# Side-chain swaps in a minibinder against a Bdellovibrionales HPt domain-containing protein

Target, an HPt domain-containing protein from Bdellovibrionales: MSEFKHVDKSAMLHLLEHAGDAGKDLIKSLLQLYESNTPGILSKMKEDIDSSSMGDLCQQAHSLKSSSMSLGAFKMAEVSASIENVLMKKQNREIEFFQEKLNELNQLFPITIEELEQVAKNMV

Starting minibinder: GRERERERRRRRRRIRVLESQLEINAEFLGTIAKALERLEKRYEEALKSGNEEDAEKAFKAYERLAEIFNSFMEQFDDALKELKRAEEQ

Modelled complex:
């Protein structure tokens, strides 16, 4: 049994235990949406940082946090939440803080997708 | 002049971000709504057949999924309000 360091599989297990094939179909659909949408979100976050559009950045971070949480992608959700929280609380942060957080998200994403695919596959 | 053009570009960018967020949320909402409908039908079928275990399973799955749906609905509503402000000035 592999250990998932970026995905909490309990989010999916609850649906599968109680929903059967409907839960499996849903997880596949949510994973497809996450995989197809997230690169665009990350690209737009880079644009927001480069142009100092922090309100837009906050909205993108909130969106990514929500979609990540729906699949149990807690590392992606944590980093997205840290961006959102800083901006919502009007905390002073240098632009490098946001650049580093976005870099973390870009590094996490392929790993997260791989783990999500393994979680979905192991729930046969 | 130049400043007005920069403001137009910022406004257009903000509108694009909000429209993208609405589209993403709508995709998740639609996908989740279909699963909620399937769970509601399973719940009703289980009640008709007297299968209390299946009814409870469907109900618990529905509750969890409704929480996720509500999170995307809240985000959708917030983004829609912001889009209207951006379009109306």
């Amino acid at each position: 049994m592999s250990e998932f360091k970026h995905v909490d599989k309990s989010a999916m297990l609850h649906l599968l235990e109680h929903a059967g094939d409907a839960g499996k179909d849903l997880i596949k659909s949510l994973l497809q949406l996450y995989e197809s949408n997230t690169p665009g979100i990350l690209s737009k976050m880079k644009e927001d940082i480069d142009s100092s559009s922090m309100g837009d950045l906050c909205q993108q971070a909130h969106s990514l946090k929500s979609s990540s949480m729906s699949l149990g992608a807690f590392k992606m959700a944590e980093v997205s939440a840290s961006i959102e929280n800083v901006l919502m609380k009007k905390q002073n942060r240098e632009i490098e803080f946001f650049q580093e957080k976005l870099n973390e998200l870009n590094q996490l994403f392929p790993i997260t997708i791989e783990e999500l695919e393994q979680v979905a596959k192991n729930m046969v | 002049g130049r400043e007005r053009e920069r403001e137009r570009r910022r406004r257009r960018r903000r509108i694009r971000v909000l429209e993208s967020q609405l589209e993403i949320n709508a995709e998740f909402l639609g996908t989740i709504a279909k699963a909620l409908e399937r769970l509601e039908k399973r719940y009703e079928e289980a009640l008709k057949s007297g299968n209390e275990e299946d009814a409870e399973k469907a109900f618990k799955a529905y509750e969890r999924l409704a929480e996720i749906f509500n999170s995307f609905m809240e985000q959708f509503d917030d983004a829609l309000k912001e889009l209207k402000r951006a379009e109306e000035q």

The structures and binding effects described here may be plausible, but all were computed and none measured.

## Helix 1 and its partners on the target

Step 1 swapped V17T in the binder's helix 1, and predicted affinity rose. Valine had rested against the target's D56 and Q60. Threonine stayed against D56 and also hydrogen-bonded to it. The two side chains are nearly the same size, so the likely benefit was giving the carboxylate a polar partner without needing more room. This became the best design so far.

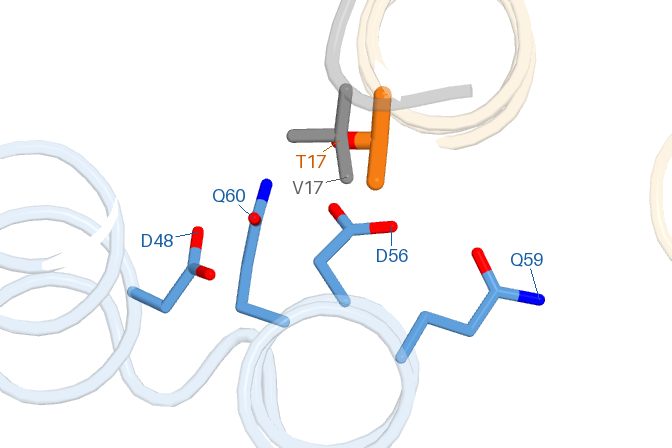
V17T near the target's D56, Q59 and Q60, with the old side chain gray, the new one orange and target residues blue. In every panel, a dashed line is a polar contact in that particular model; some don't hold up in repeat predictions, and the text doesn't count them.

Step 2 tried L39D, farther along helix 1, and predicted binding was much weaker. Leucine had covered the target's A19, whereas aspartate turned to hydrogen-bond with the target's H18. Binder R38 also lost its salt bridge to target D25. The new bond probably could not repay the cost of putting a charge in a nonpolar contact, and L39 stayed.

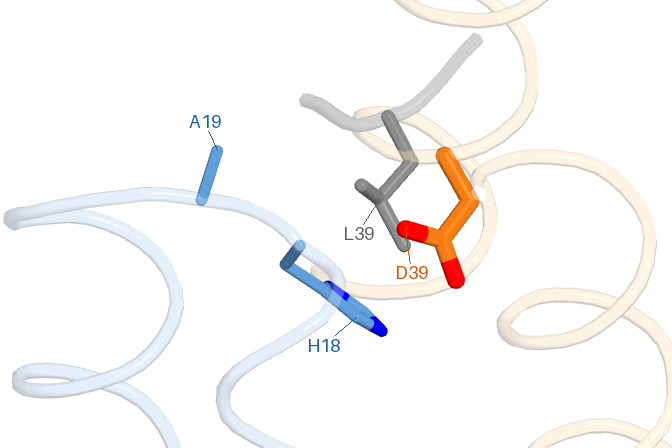
L39D with the target's H18 and A19.

In step 3, A35M in helix 1 was predicted to be harmful. Both side chains lay against the target's L26, so the longer one found no new partner and may have crowded a close fit. Binder Q21 gained hydrogen bonds to target Q60 and S63, but the swap was still dropped.

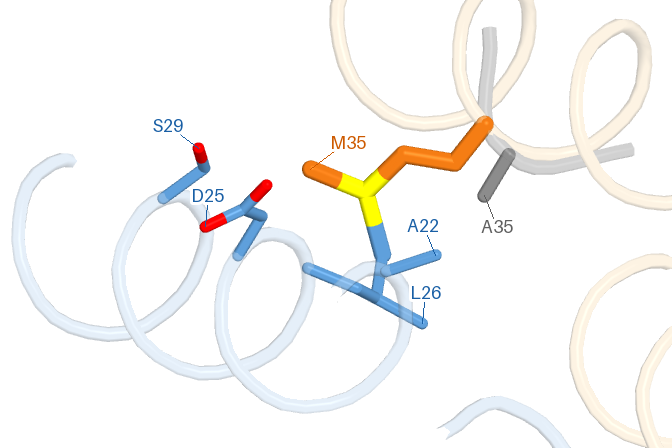
A35M beside the target's A22, D25, L26 and S29.

R14L, near the start of helix 1, left predicted affinity about level in step 4. Arginine had only grazed the target's G55, D56 and Q59, and leucine merely brushed D56. There was apparently little to lose at this fringe, and the swap was not adopted.

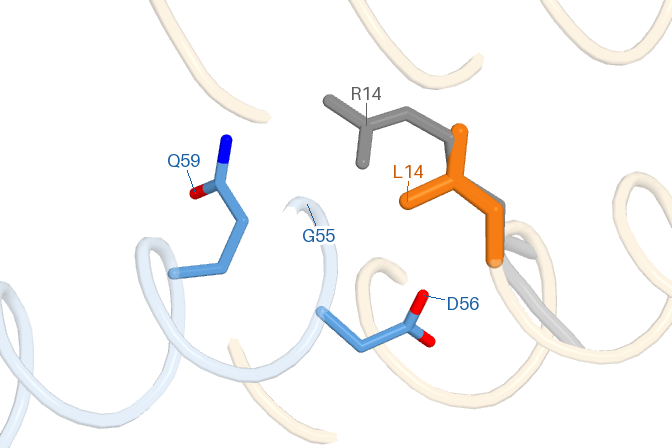
R14L near the target's G55, D56 and Q59.

Step 5 put R38Y into helix 1, which was expected to hurt. Arginine had touched the target's A22 and formed a salt bridge with D25. Tyrosine preserved only the A22 contact, which suggests that the positive charge mattered opposite this acidic residue. R38 was retained.

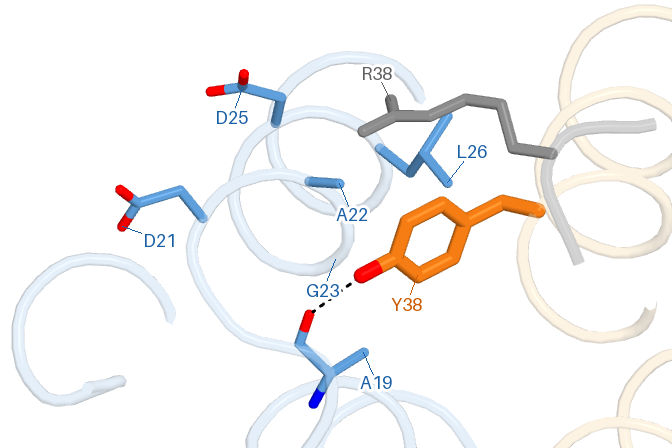
R38Y with target residues including D21, A22, D25 and L26.

With L18I in step 6, predicted affinity fell. This helix 1 leucine had leaned on the target's Q59, which isoleucine hardly reached. Although the two are isomers, isoleucine branches closer to the backbone and suits a helix less well, and either difference could have contributed. The binder kept L18.

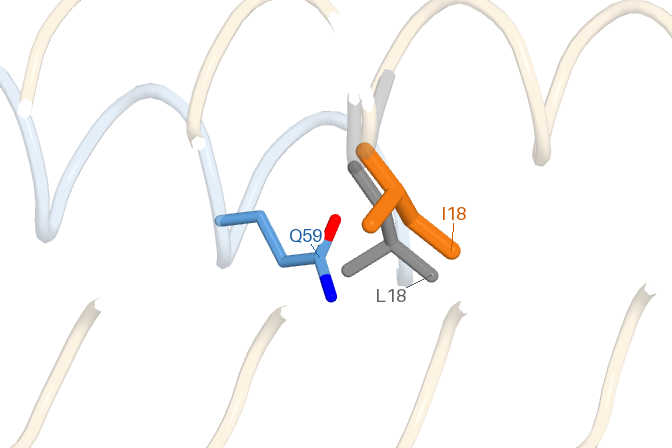
L18I next to the target's Q59.

## Both helices, around the target's H18 and D56

Step 7 introduced A61Y in helix 2 and was predicted to be very harmful. Alanine had sat against the target's H18 and A19. With tyrosine, the binder could not be placed reliably on the target, so its new contacts were unknown. A ring too large for the gap was a reasonable guess, and the swap was discarded.

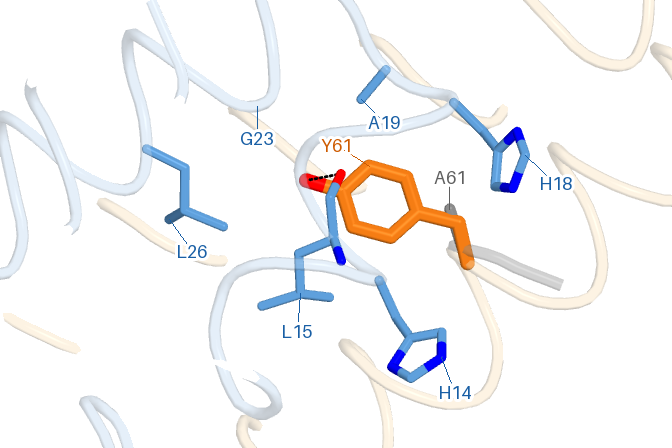
A61Y with target residues including L15, H18, A19 and L26.

Step 8, T17Y in helix 1, sent predicted affinity sharply down. Threonine had nestled against the target's D56 and hydrogen-bonded to it, while the tyrosine variant gave no trustworthy bound arrangement. Tyrosine has a hydroxyl too, but carries it at the end of a bulky ring, probably too far out for this site. T17 remained.

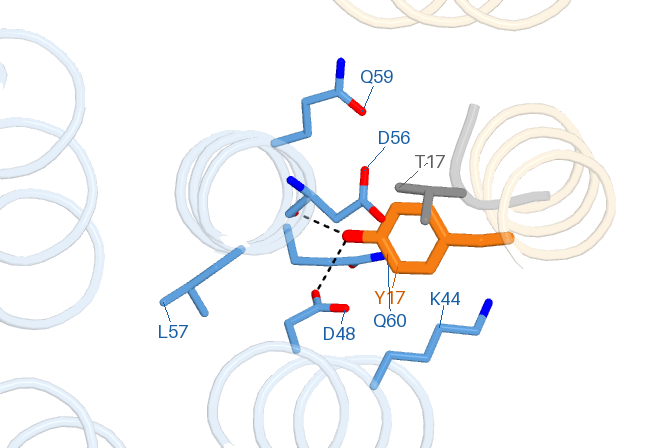
T17Y among target residues including K44, D48, D56 and Q60.

For R64W, made in helix 2 at step 9, predicted binding was far weaker. Arginine had lain against the target's H14, and tryptophan met A11 and L15 instead. Those nonpolar partners would seem to suit it, so the contacts alone did not explain the loss. The rigid ring may have disturbed how the binder sat, and it was not kept.

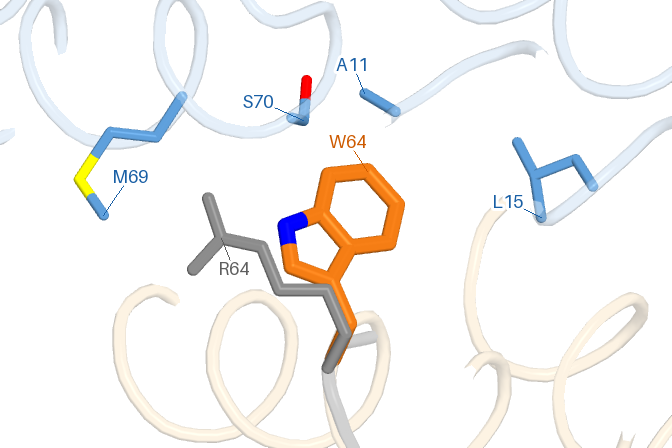
R64W near the target's A11, L15, M69 and S70, with the old binder superimposed on the new pose.

Step 10 returned to helix 1 with L39M, which was predicted to be harmless, though no improvement. Methionine covered the target's A19 just as leucine had. Set beside L39D, this suggested that nonpolar character mattered more here than exact shape. Leucine stayed in place.

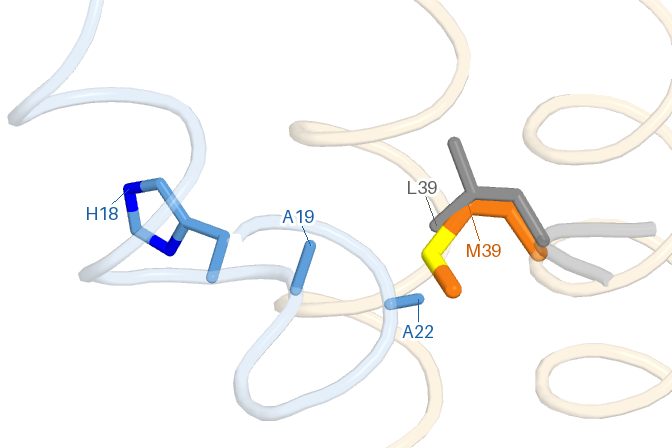
L39M beside the target's H18, A19 and A22.

## The target's H62 and the middle of the interface

Step 11 made the helix 2 swap Q75D, and predicted affinity was higher. Glutamine had touched the target's H62 and hydrogen-bonded to S66. Aspartate preserved both interactions and added a hydrogen bond to H62. A short carboxylate can accept bonds from both histidine and serine, which plausibly accounted for the gain. D75 joined T17 in the best design so far.

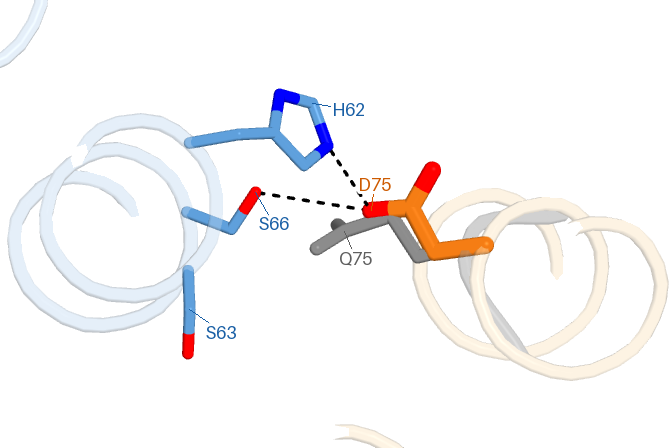
Q75D with the target's H62, S63 and S66.

L65Q, also in helix 2, was expected to hurt in step 12. Leucine had pressed against the target's L26, and glutamine touched both L15 and L26. Despite that wider reach, its amide gained no hydrogen bond to the target and was probably a poor match for leucine neighbours. The swap was set aside.

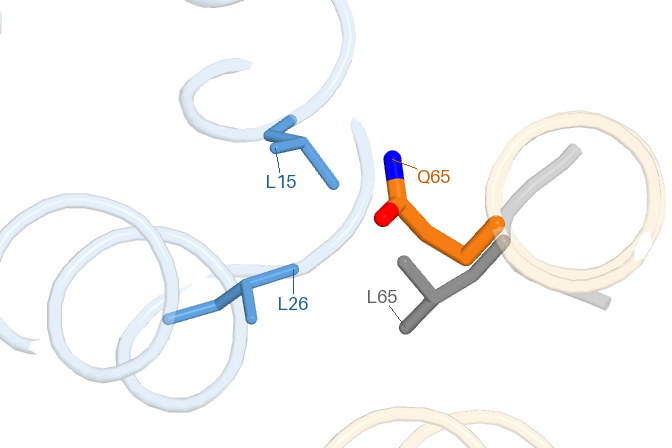
L65Q near the target's L15 and L26.

Step 13 shortened a helix 1 side chain with I24V, and predicted binding was weaker. Isoleucine had spanned the target's N37 and I41, but valine reached only N37. Binder R13 also lost contact with target D56, and T17 lost its hydrogen bond there. The extra carbon seemed necessary to reach I41 and perhaps to steady this stretch of helix, so I24 was kept.

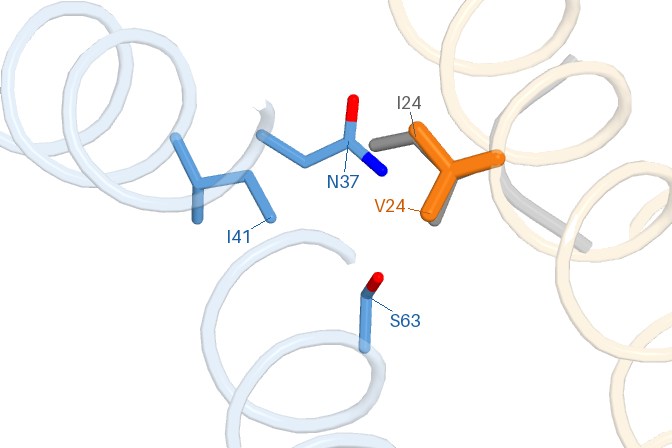
I24V with the target's N37, I41 and S63.

In step 14, I32F in the middle of helix 1 was predicted to be helpful. Isoleucine had scarcely reached the target's L26 and L30, whereas phenylalanine settled against L30, probably filling spare nonpolar space. Nearby contacts shifted as well: binder L39 moved from target A19 to A22, binder A61 met target L15, and binder R64 met target M12. F32 was carried forward with T17 and D75.

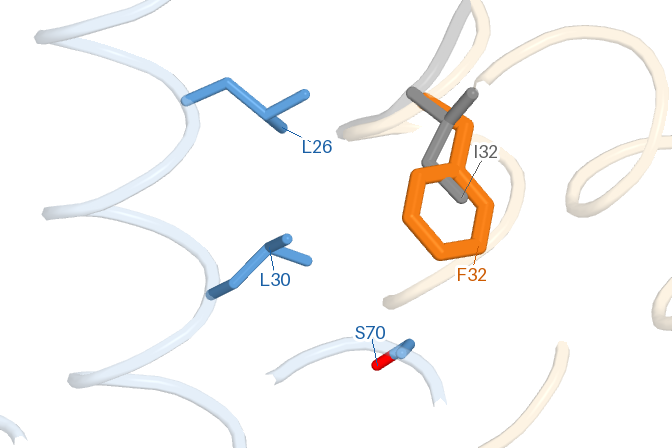
I32F beside the target's L26, L30 and S70.

## The target's L15 to L26 stretch and the binder's ends

Step 15 tested A61D in helix 2, and predicted affinity fell steeply. Alanine had by then been resting on the target's L15. Aspartate hydrogen-bonded to the target's H18 instead, while binder A35 lost contact with target L26 and binder T17 lost its bond to target D56. Together with A61Y, this pointed to a tight spot that tolerated neither bulk nor negative charge. A61 stayed.

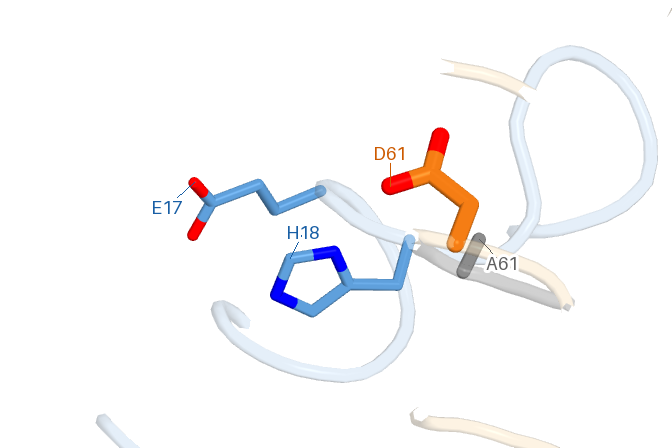
A61D near the target's E17 and H18, with the old binder superimposed on the new pose.

Step 16 tried R38Y in helix 1 again, now with D75 and F32 present, and predicted affinity was lower. Tyrosine lay against the target's A19 and A22 but gave up arginine's contact and salt bridge with D25. Seeing this in both backgrounds strengthened the case for the charge pair, and arginine was retained.

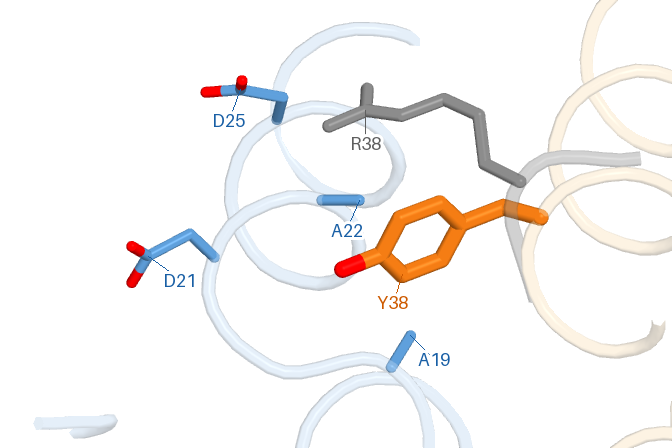
R38Y with the target's A19, D21, A22 and D25.

R14A in helix 1 made little difference to predicted binding in step 17. Arginine was now forming a salt bridge with the target's D56, which alanine only skimmed. Binder T17 also lost its bond to D56, while binder E82 gained one to target Q59. That gain may have compensated, but the similar result with R14L suggested that this arginine was dispensable. The best design so far was unchanged.

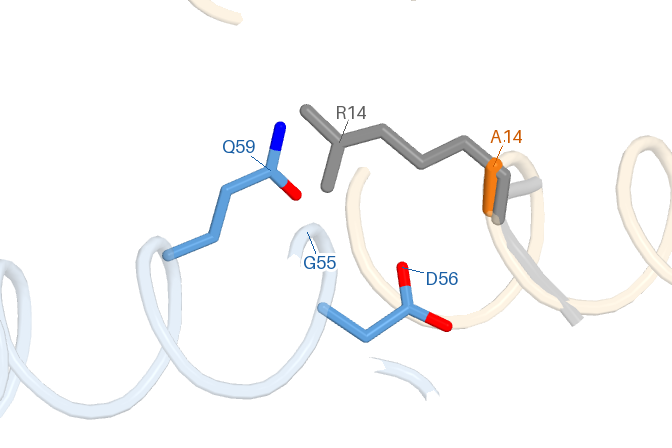
R14A near the target's G55, D56 and Q59.

Step 18, E88A at the end of helix 2, was predicted to be harmless. Neither side chain made lasting contact with the target, which fitted the lack of any clear change. Binder Q21 slipped off target Q59 without apparent cost. The swap was not taken up.

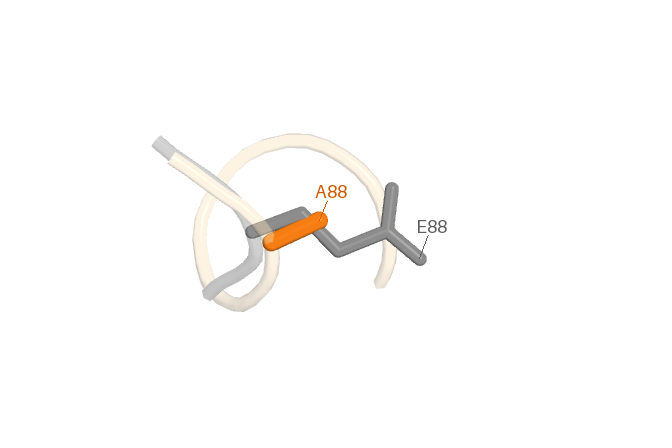
E88A, with no target residue close enough to be drawn.

With A35V in helix 1, step 19 gave weaker predicted binding. Valine kept alanine's contact with the target's L26 and added A22. However, binder L39 lost target A22, and binder K57 and A61 lost target H18 and L15, respectively. As with methionine, the extra volume may have crowded a close approach, so alanine remained.

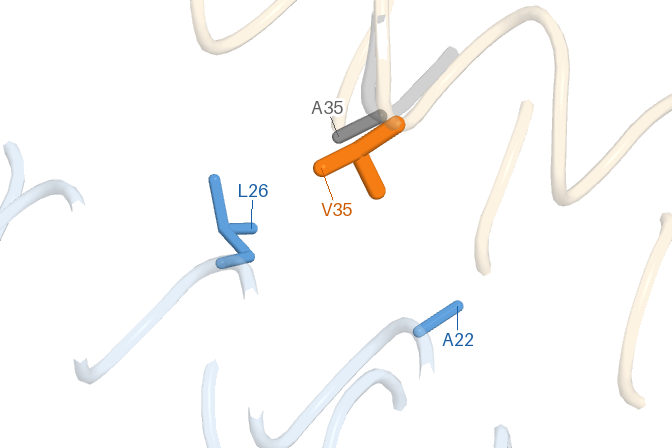
A35V beside the target's A22 and L26.

## The whole interface

The best design overall was V17T+Q75D+I32F, and its predicted binding was far stronger than that of the starting design, with a confidently modelled interface.

Its sequence: GRERERERRRRRRRIRTLESQLEINAEFLGTFAKALERLEKRYEEALKSGNEEDAEKAFKAYERLAEIFNSFMEDFDDALKELKRAEEQ

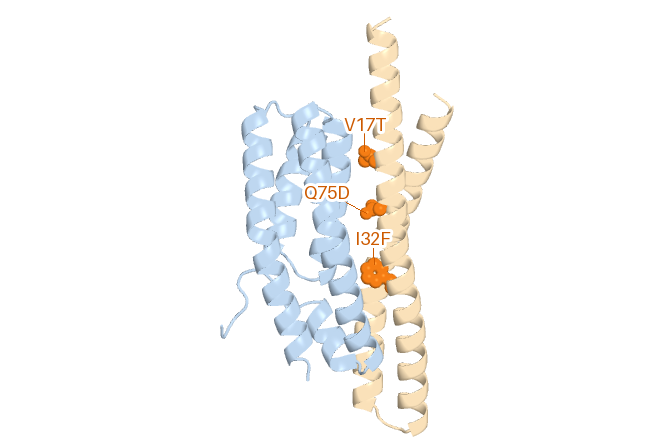
The whole final complex, with the target pale blue, the binder pale orange and the side chains changed by V17T+Q75D+I32F as orange spheres.

The predictions favored a nonpolar centre over the target's L26, L30 and L33. That meant phenylalanine at binder position 32 to reach L30, leucine at 65 against L26, and isoleucine at 24 to reach the target's I41. Binder F28 and F72 also lay in the modelled interface, though neither was varied. Leucine was preferred at binder position 18, and either leucine or methionine served at 39.

Around that centre, they favored polar side chains matched to particular partners: threonine at binder position 17 for target D56, aspartate at 75 for target H62 and S66, and arginine at 38 for target D25. Binder positions 14 and 88 tolerated the replacements tried.

By these predictions, binder positions 35 and 61 are best left as alanine. The things to avoid are large rings at 17, 61 and 64, loss of the positive charge at 38, glutamine at 65, and aspartate at 39 or 61, where a hydrogen bond to the target's H18 came with much lower predicted affinity.